Student: The target is the lamin tail-like protein from Amycolatopsis.

Target sequence: MQAMNLLYSILVTCALAAPTGVGPGESPMKIDELLPGPAGFVVLHNTSADPIHLGGWSARACTGSGSTELAMLPAGSFVPGHGDYLIIAGGFAGTAEANLVVDSVAGNGLTLLDQSRQRVDSLGFAPHSPCRENREARLCDHLSLGRDARSTDTDDNLSDFTCQAPRPDITPTE

Starting minibinder: GKELKKEIKKLLKEYKELIEEFKNSPGLPKDILKKLRQAQYKIKKLLDKSDPEENSEEFDKFNELSQVYANIYSEKAKQ

All structures and binding effects here come from computation rather than measurement.

The first variant is R37→Y, in the binder's second helix. R37 lies against target R167, P168 and D169, forming a salt bridge with D169. What happens?

Tutor: It brings a predicted gain and becomes the running best. Y37 gives up the salt bridge but keeps the packing, reaches target I170 and hydrogen-bonds to its backbone. A fuller fit against this loop probably compensates.

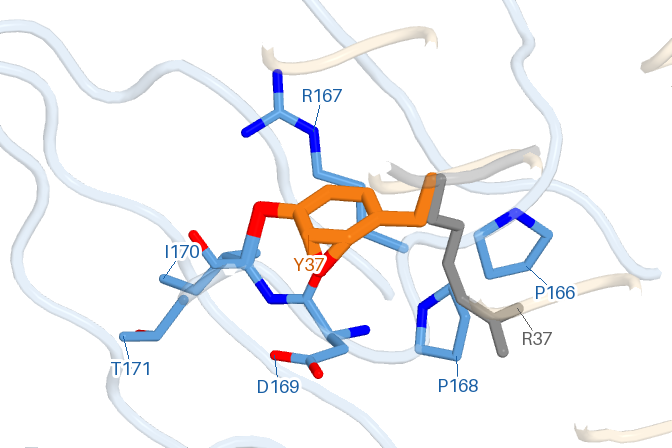
R37→Y beside target R167 to I170, with the old side chain gray, the new one orange and target residues blue. In every panel, a dashed line is a polar contact in that particular model; the discussion ignores those that don't recur across predictions.

Student: What about K10→E + K34→E + Q38→E + S66→K? K10 and S66 have no steady target contact, K34 grazes target P168 and D169, and Q38 rests on target P172.

Tutor: The predicted loss is large, and the binder finds no reliable placement. Glutamates near the target's acidic D169 might be repelled, but no single substitution can be blamed.

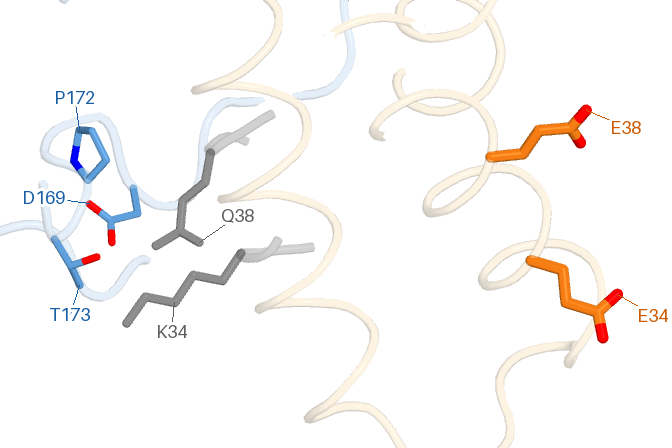
K34→E and Q38→E, overlaid on the running best's pose near target D169 and P172.

Student: And Q38→Y alone, where the glutamine meets target P172?

Tutor: Predicted affinity is essentially unchanged, so Q38 stays. Tyrosine rests on the same proline, and its ring apparently finds nothing more to use.

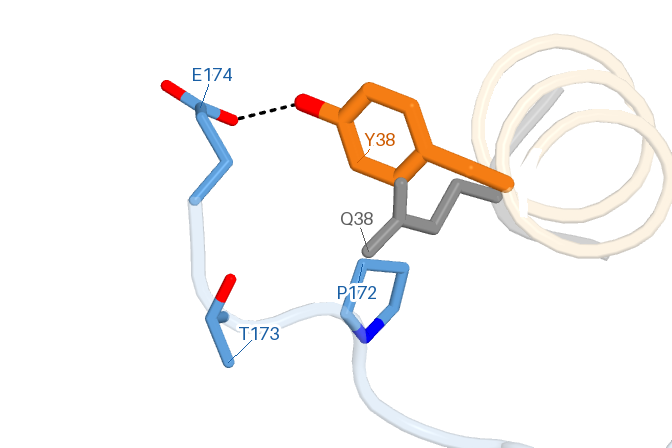
Q38→Y near target P172, T173 and E174.

Student: Next is K34→L + P52→D + F62→V + A70→L. On the target, K34 brushes P168 and D169, P52 meets R150 from a binder loop, and the third helix sets F62 against A149 and A70 against L143 and Q164.

Tutor: This set is expected to reduce affinity. D52 gains a salt bridge with target R150, V62 still meets A149, and L70 also reaches C163. However, binder S74 and A77 lose their contacts with target L143 and H142. The bulkier leucine may prop that end of the helix away, though its effect isn't isolated.

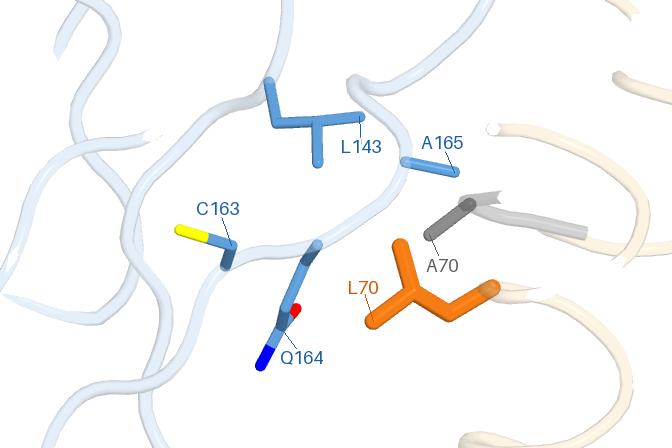
A70→L among target L143, C163, Q164 and A165.

Student: How does K44→Q + S50→D + P52→R + N55→L fare? K44 lies on target A149, near the like-charged R167. S50 hydrogen-bonds to target R150, which P52 leans on and N55 just reaches.

Tutor: It gives a large predicted loss, with no dependable model of the complex. Rebuilding the surroundings of target R150, including putting another arginine nearby, could be responsible, as could losing the lysine.

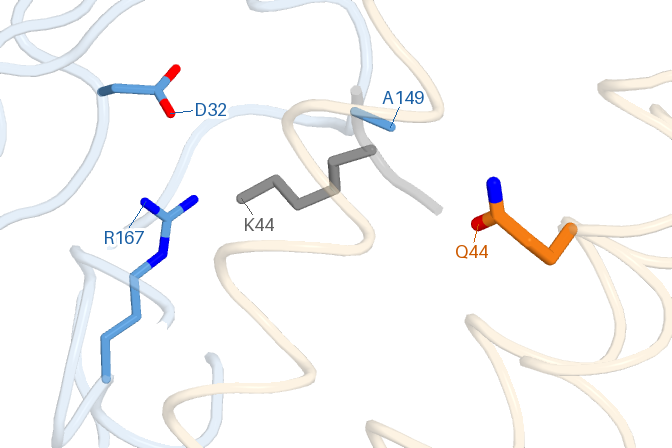
K44→Q, overlaid on the running best's pose near target D32, A149 and R167.

Student: Consider L33→H + Y37→F + P52→I + Y69→T. L33 grazes target P168, and Y37 covers target R167 to I170 with its hydrogen bond. P52 sits on target R150, and Y69 on target A165.

Tutor: Affinity is expected to fall sharply, and the binder's position becomes uncertain. Phenylalanine lacks tyrosine's hydroxyl and threonine cannot cover as much surface as a ring, but these are only possible causes.

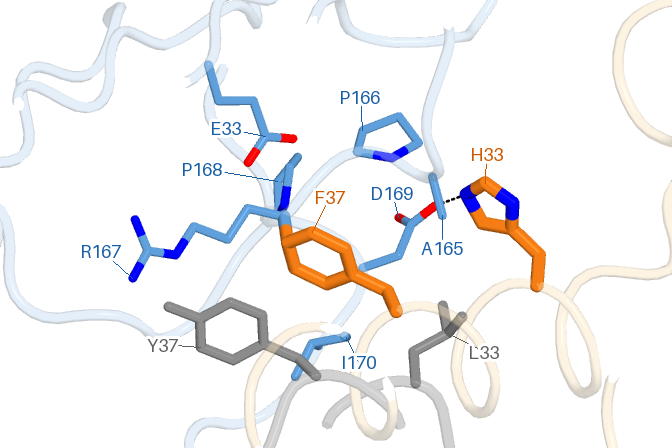
Y37→F and L33→H near the target stretch from A165 to I170.

Student: What does Y73→W do? This third-helix tyrosine lies across target L143, A165 and P166.

Tutor: The result is a predicted loss. W73 keeps those neighbors, reaches target P172 and hydrogen-bonds to the backbone of H142, so the contacts don't explain it. Perhaps the larger ring fits less comfortably.

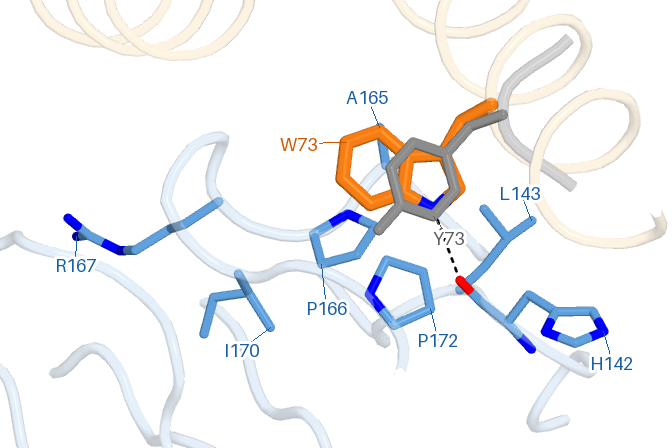
Y73→W among target H142, L143, A165, P166 and P172.

Student: And A70→K, replacing the alanine against target L143 and Q164?

Tutor: That is expected to reduce affinity greatly. K70 also reaches target C163, while binder L47 loses its contact with target A149. A long, charged side chain probably has too little room where the helix lies so close to the target.

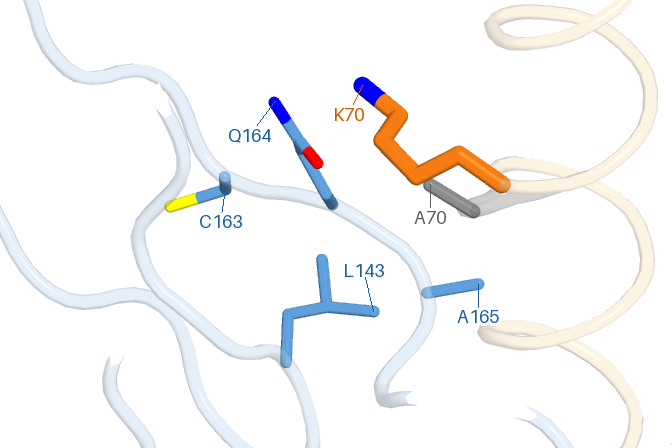
A70→K beside target L143, C163, Q164 and A165.

Student: Now Y37→R + Q40→N + S66→T + S74→Y. Y37 holds the target's R167 to I170 loop, Q40 and S66 make no lasting contact, and S74 touches target L143.

Tutor: Together they are expected to enhance affinity, making this the running best. R37 recovers its salt bridge with target D169, N40 meets R167, T66 grazes Q164, and Y74 spreads over D141, H142 and L143. Elsewhere, binder N63 gains a hydrogen bond to the backbone of target A149, while binder L47 and S50 lose theirs to R150. The wider coverage by Y74 may help, but the credit belongs to the set, and it doesn't show that arginine beats tyrosine at 37.

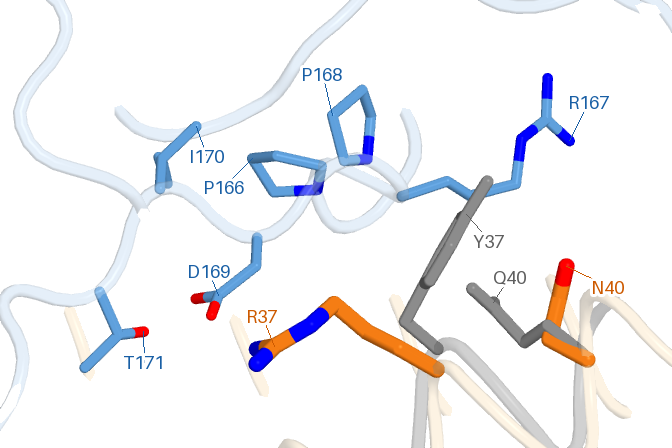
Y37→R and Q40→N beside target R167, P168 and D169.

Student: What about D60→F, where the third-helix aspartate forms a salt bridge with target R150?

Tutor: The prediction hardly moves, and D60 stays. F60 has no steady target contact, but binder L47 and S50 regain their hydrogen bonds to R150. That arginine seems able to trade partners.

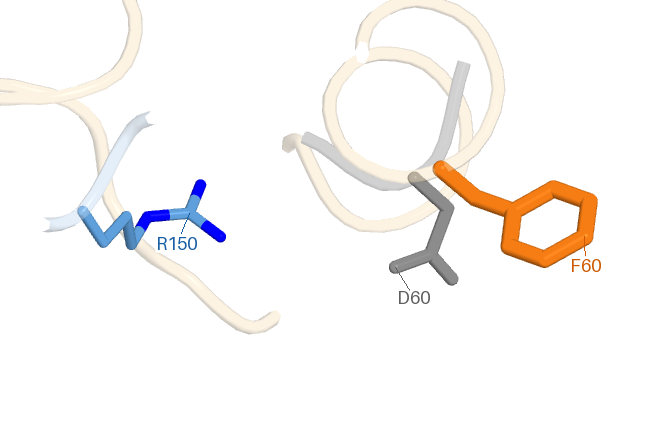
D60→F near target R150.

Student: And N63→D? The asparagine hydrogen-bonds to the backbone of target A149.

Tutor: With a predicted gain, this becomes the running best. D63 retains a hydrogen bond there and nestles against target D148 and A149, while binder T66 settles onto target Q164. Closer packing may outweigh having a like charge next to D148, though the contacts leave the reason uncertain.

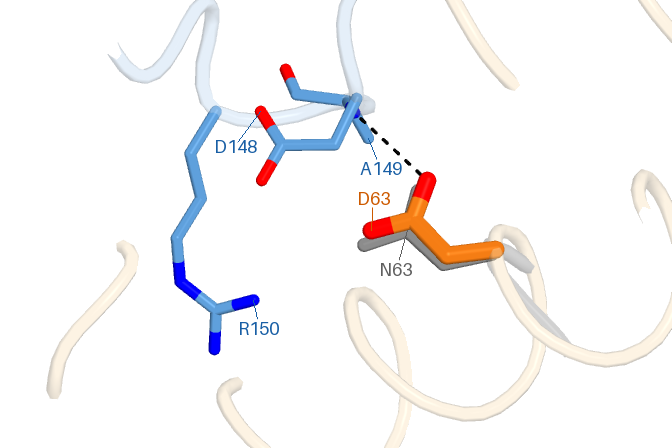
N63→D beside target D148, A149 and R150.

Student: Take R37→V + L47→F + D63→Y + A70→S. R37 pairs with target D169, L47 skims target A149, D63 fits against target D148 and A149, and A70 touches target Q164.

Tutor: A large loss is predicted. V37 lies on target R167 and P168, F47 on A149 and R150, and Y63 on T162, while S70 hydrogen-bonds to the backbone of A165. Gone are the salt bridges of binder R37 and D60 and the hydrogen bonds of N40 and D63. The new contacts probably cannot replace those polar anchors.

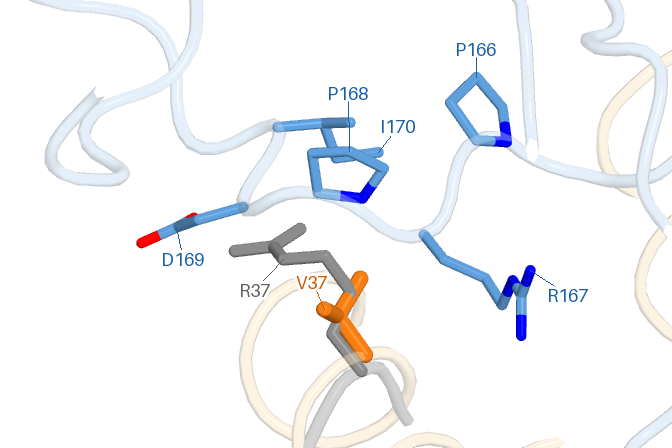
R37→V beside target R167, P168 and D169.

Student: How about N40→S, where the second-helix asparagine now hydrogen-bonds to target R167?

Tutor: The predicted effect is neutral, so N40 remains. Serine also bonds to R167, suggesting that either small polar side chain can serve.

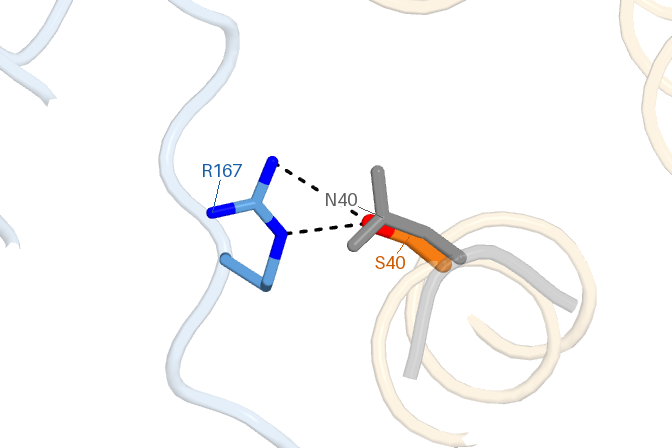
N40→S beside target R167.

Student: What happens with A70→M, at the contact with target Q164?

Tutor: Expected affinity drops steeply. M70 meets target C163 and Q164, but the binder shifts, breaking R37's salt bridge with target D169 and D48's hydrogen bond to target H45. Methionine is uncharged, so taken with the lysine result, this points to bulk as the likely problem.

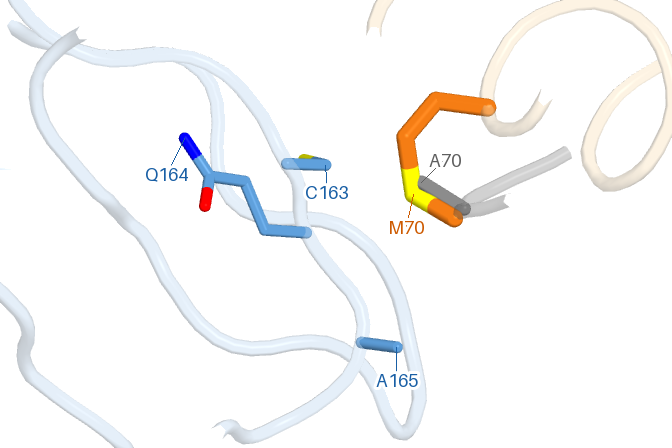
A70→M against target C163, Q164 and A165.

Student: And F62→Y, whose ring rests on target A149?

Tutor: There is no clear predicted change, and F62 is kept. Y62 preserves the packing and adds a hydrogen bond to target R167, which may do little more than replace one to water.

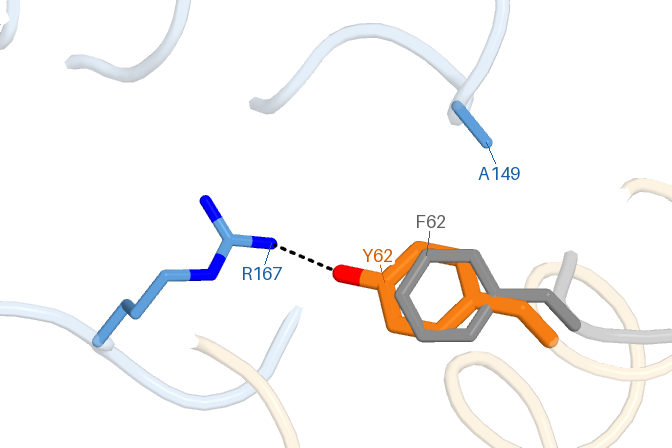
F62→Y near target A149 and R167.

Student: What about K44→R? In the running best, this lysine forms a salt bridge with target D32 and lies along target R167.

Tutor: The two come out about level in predicted affinity, so K44 stays. R44 still lies along the like-charged R167 but loses the bridge to D32, and binder N40 loses its hydrogen bond. A new salt bridge from binder K45 to target D84 may offset this.

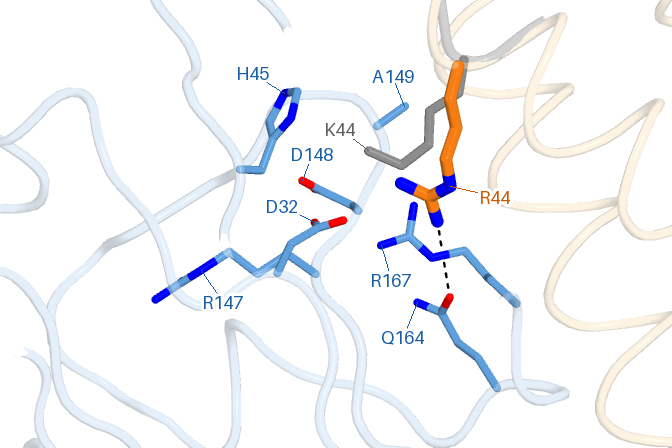
K44→R near target D32, A149 and R167.

Student: And K30→R, where the second-helix lysine only brushes target T171 and P172?

Tutor: Neither a gain nor a loss is predicted, and K30 is retained. R30 just reaches target T171 and E174, probably too peripheral a contact to matter.

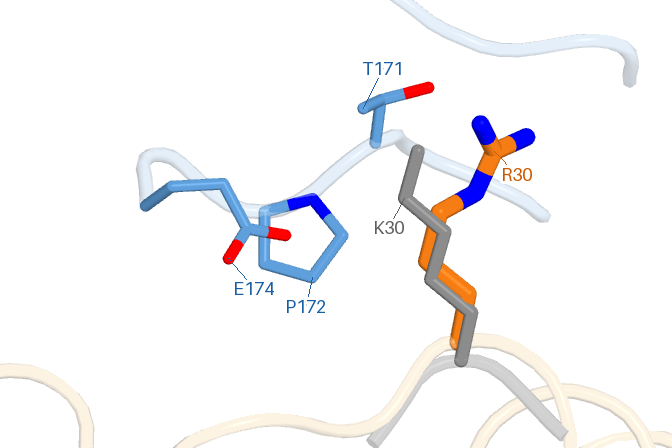
K30→R near target T171, P172 and E174.

Student: Which design is best overall?

Tutor: The one reached with N63→D. It differs from the start by Q40→N + N63→D + S66→T + S74→Y, with arginine restored at 37. Its modelled interface is confident, and the predicted gain over the start is large.

Final sequence: GKELKKEIKKLLKEYKELIEEFKNSPGLPKDILKKLRQANYKIKKLLDKSDPEENSEEFDKFDELTQVYANIYYEKAKQ

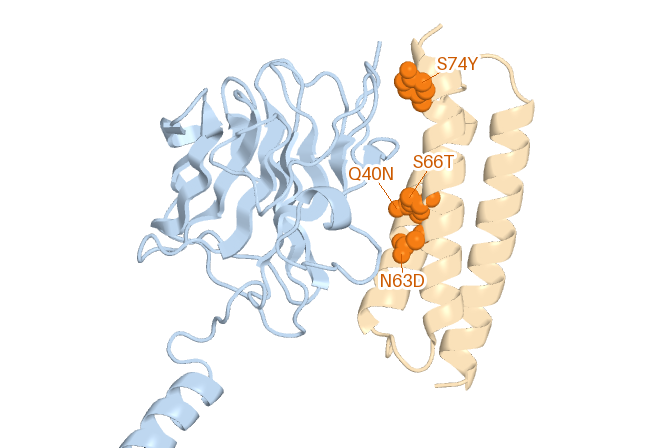
The final complex, with the target pale blue, the binder pale orange and side chains that differ from the start as orange spheres.

Student: So what does this target want from a binder?

Tutor: The predictions favor two helices with complementary jobs. The second supplies mostly polar anchors: R37 to target D169, K44 to D32, D48 to H45, and a small hydrogen-bonding residue at 40 to R167. Tyrosine also suits position 37, at least in the starting background.

The third helix supplies most of the packing. The predictions favor aromatic rings at 59 and 62 by target A149, and tyrosines at 69, 73 and 74 over target D141 to L143, A165 and P166, although several of these were never varied alone. Aspartate is preferred to asparagine at 63, against the backbone of target A149, while binder T66 and Q67 meet the target's T162 to Q164 strand.

Position 70, facing that strand, is best left as alanine. The predictions argue against long side chains there, against tryptophan at 73, and against removing several polar anchors together. The substitutions tried singly at 30, 38 and 60 make little predicted difference, and an added contact helps only if the rest of the binder still fits.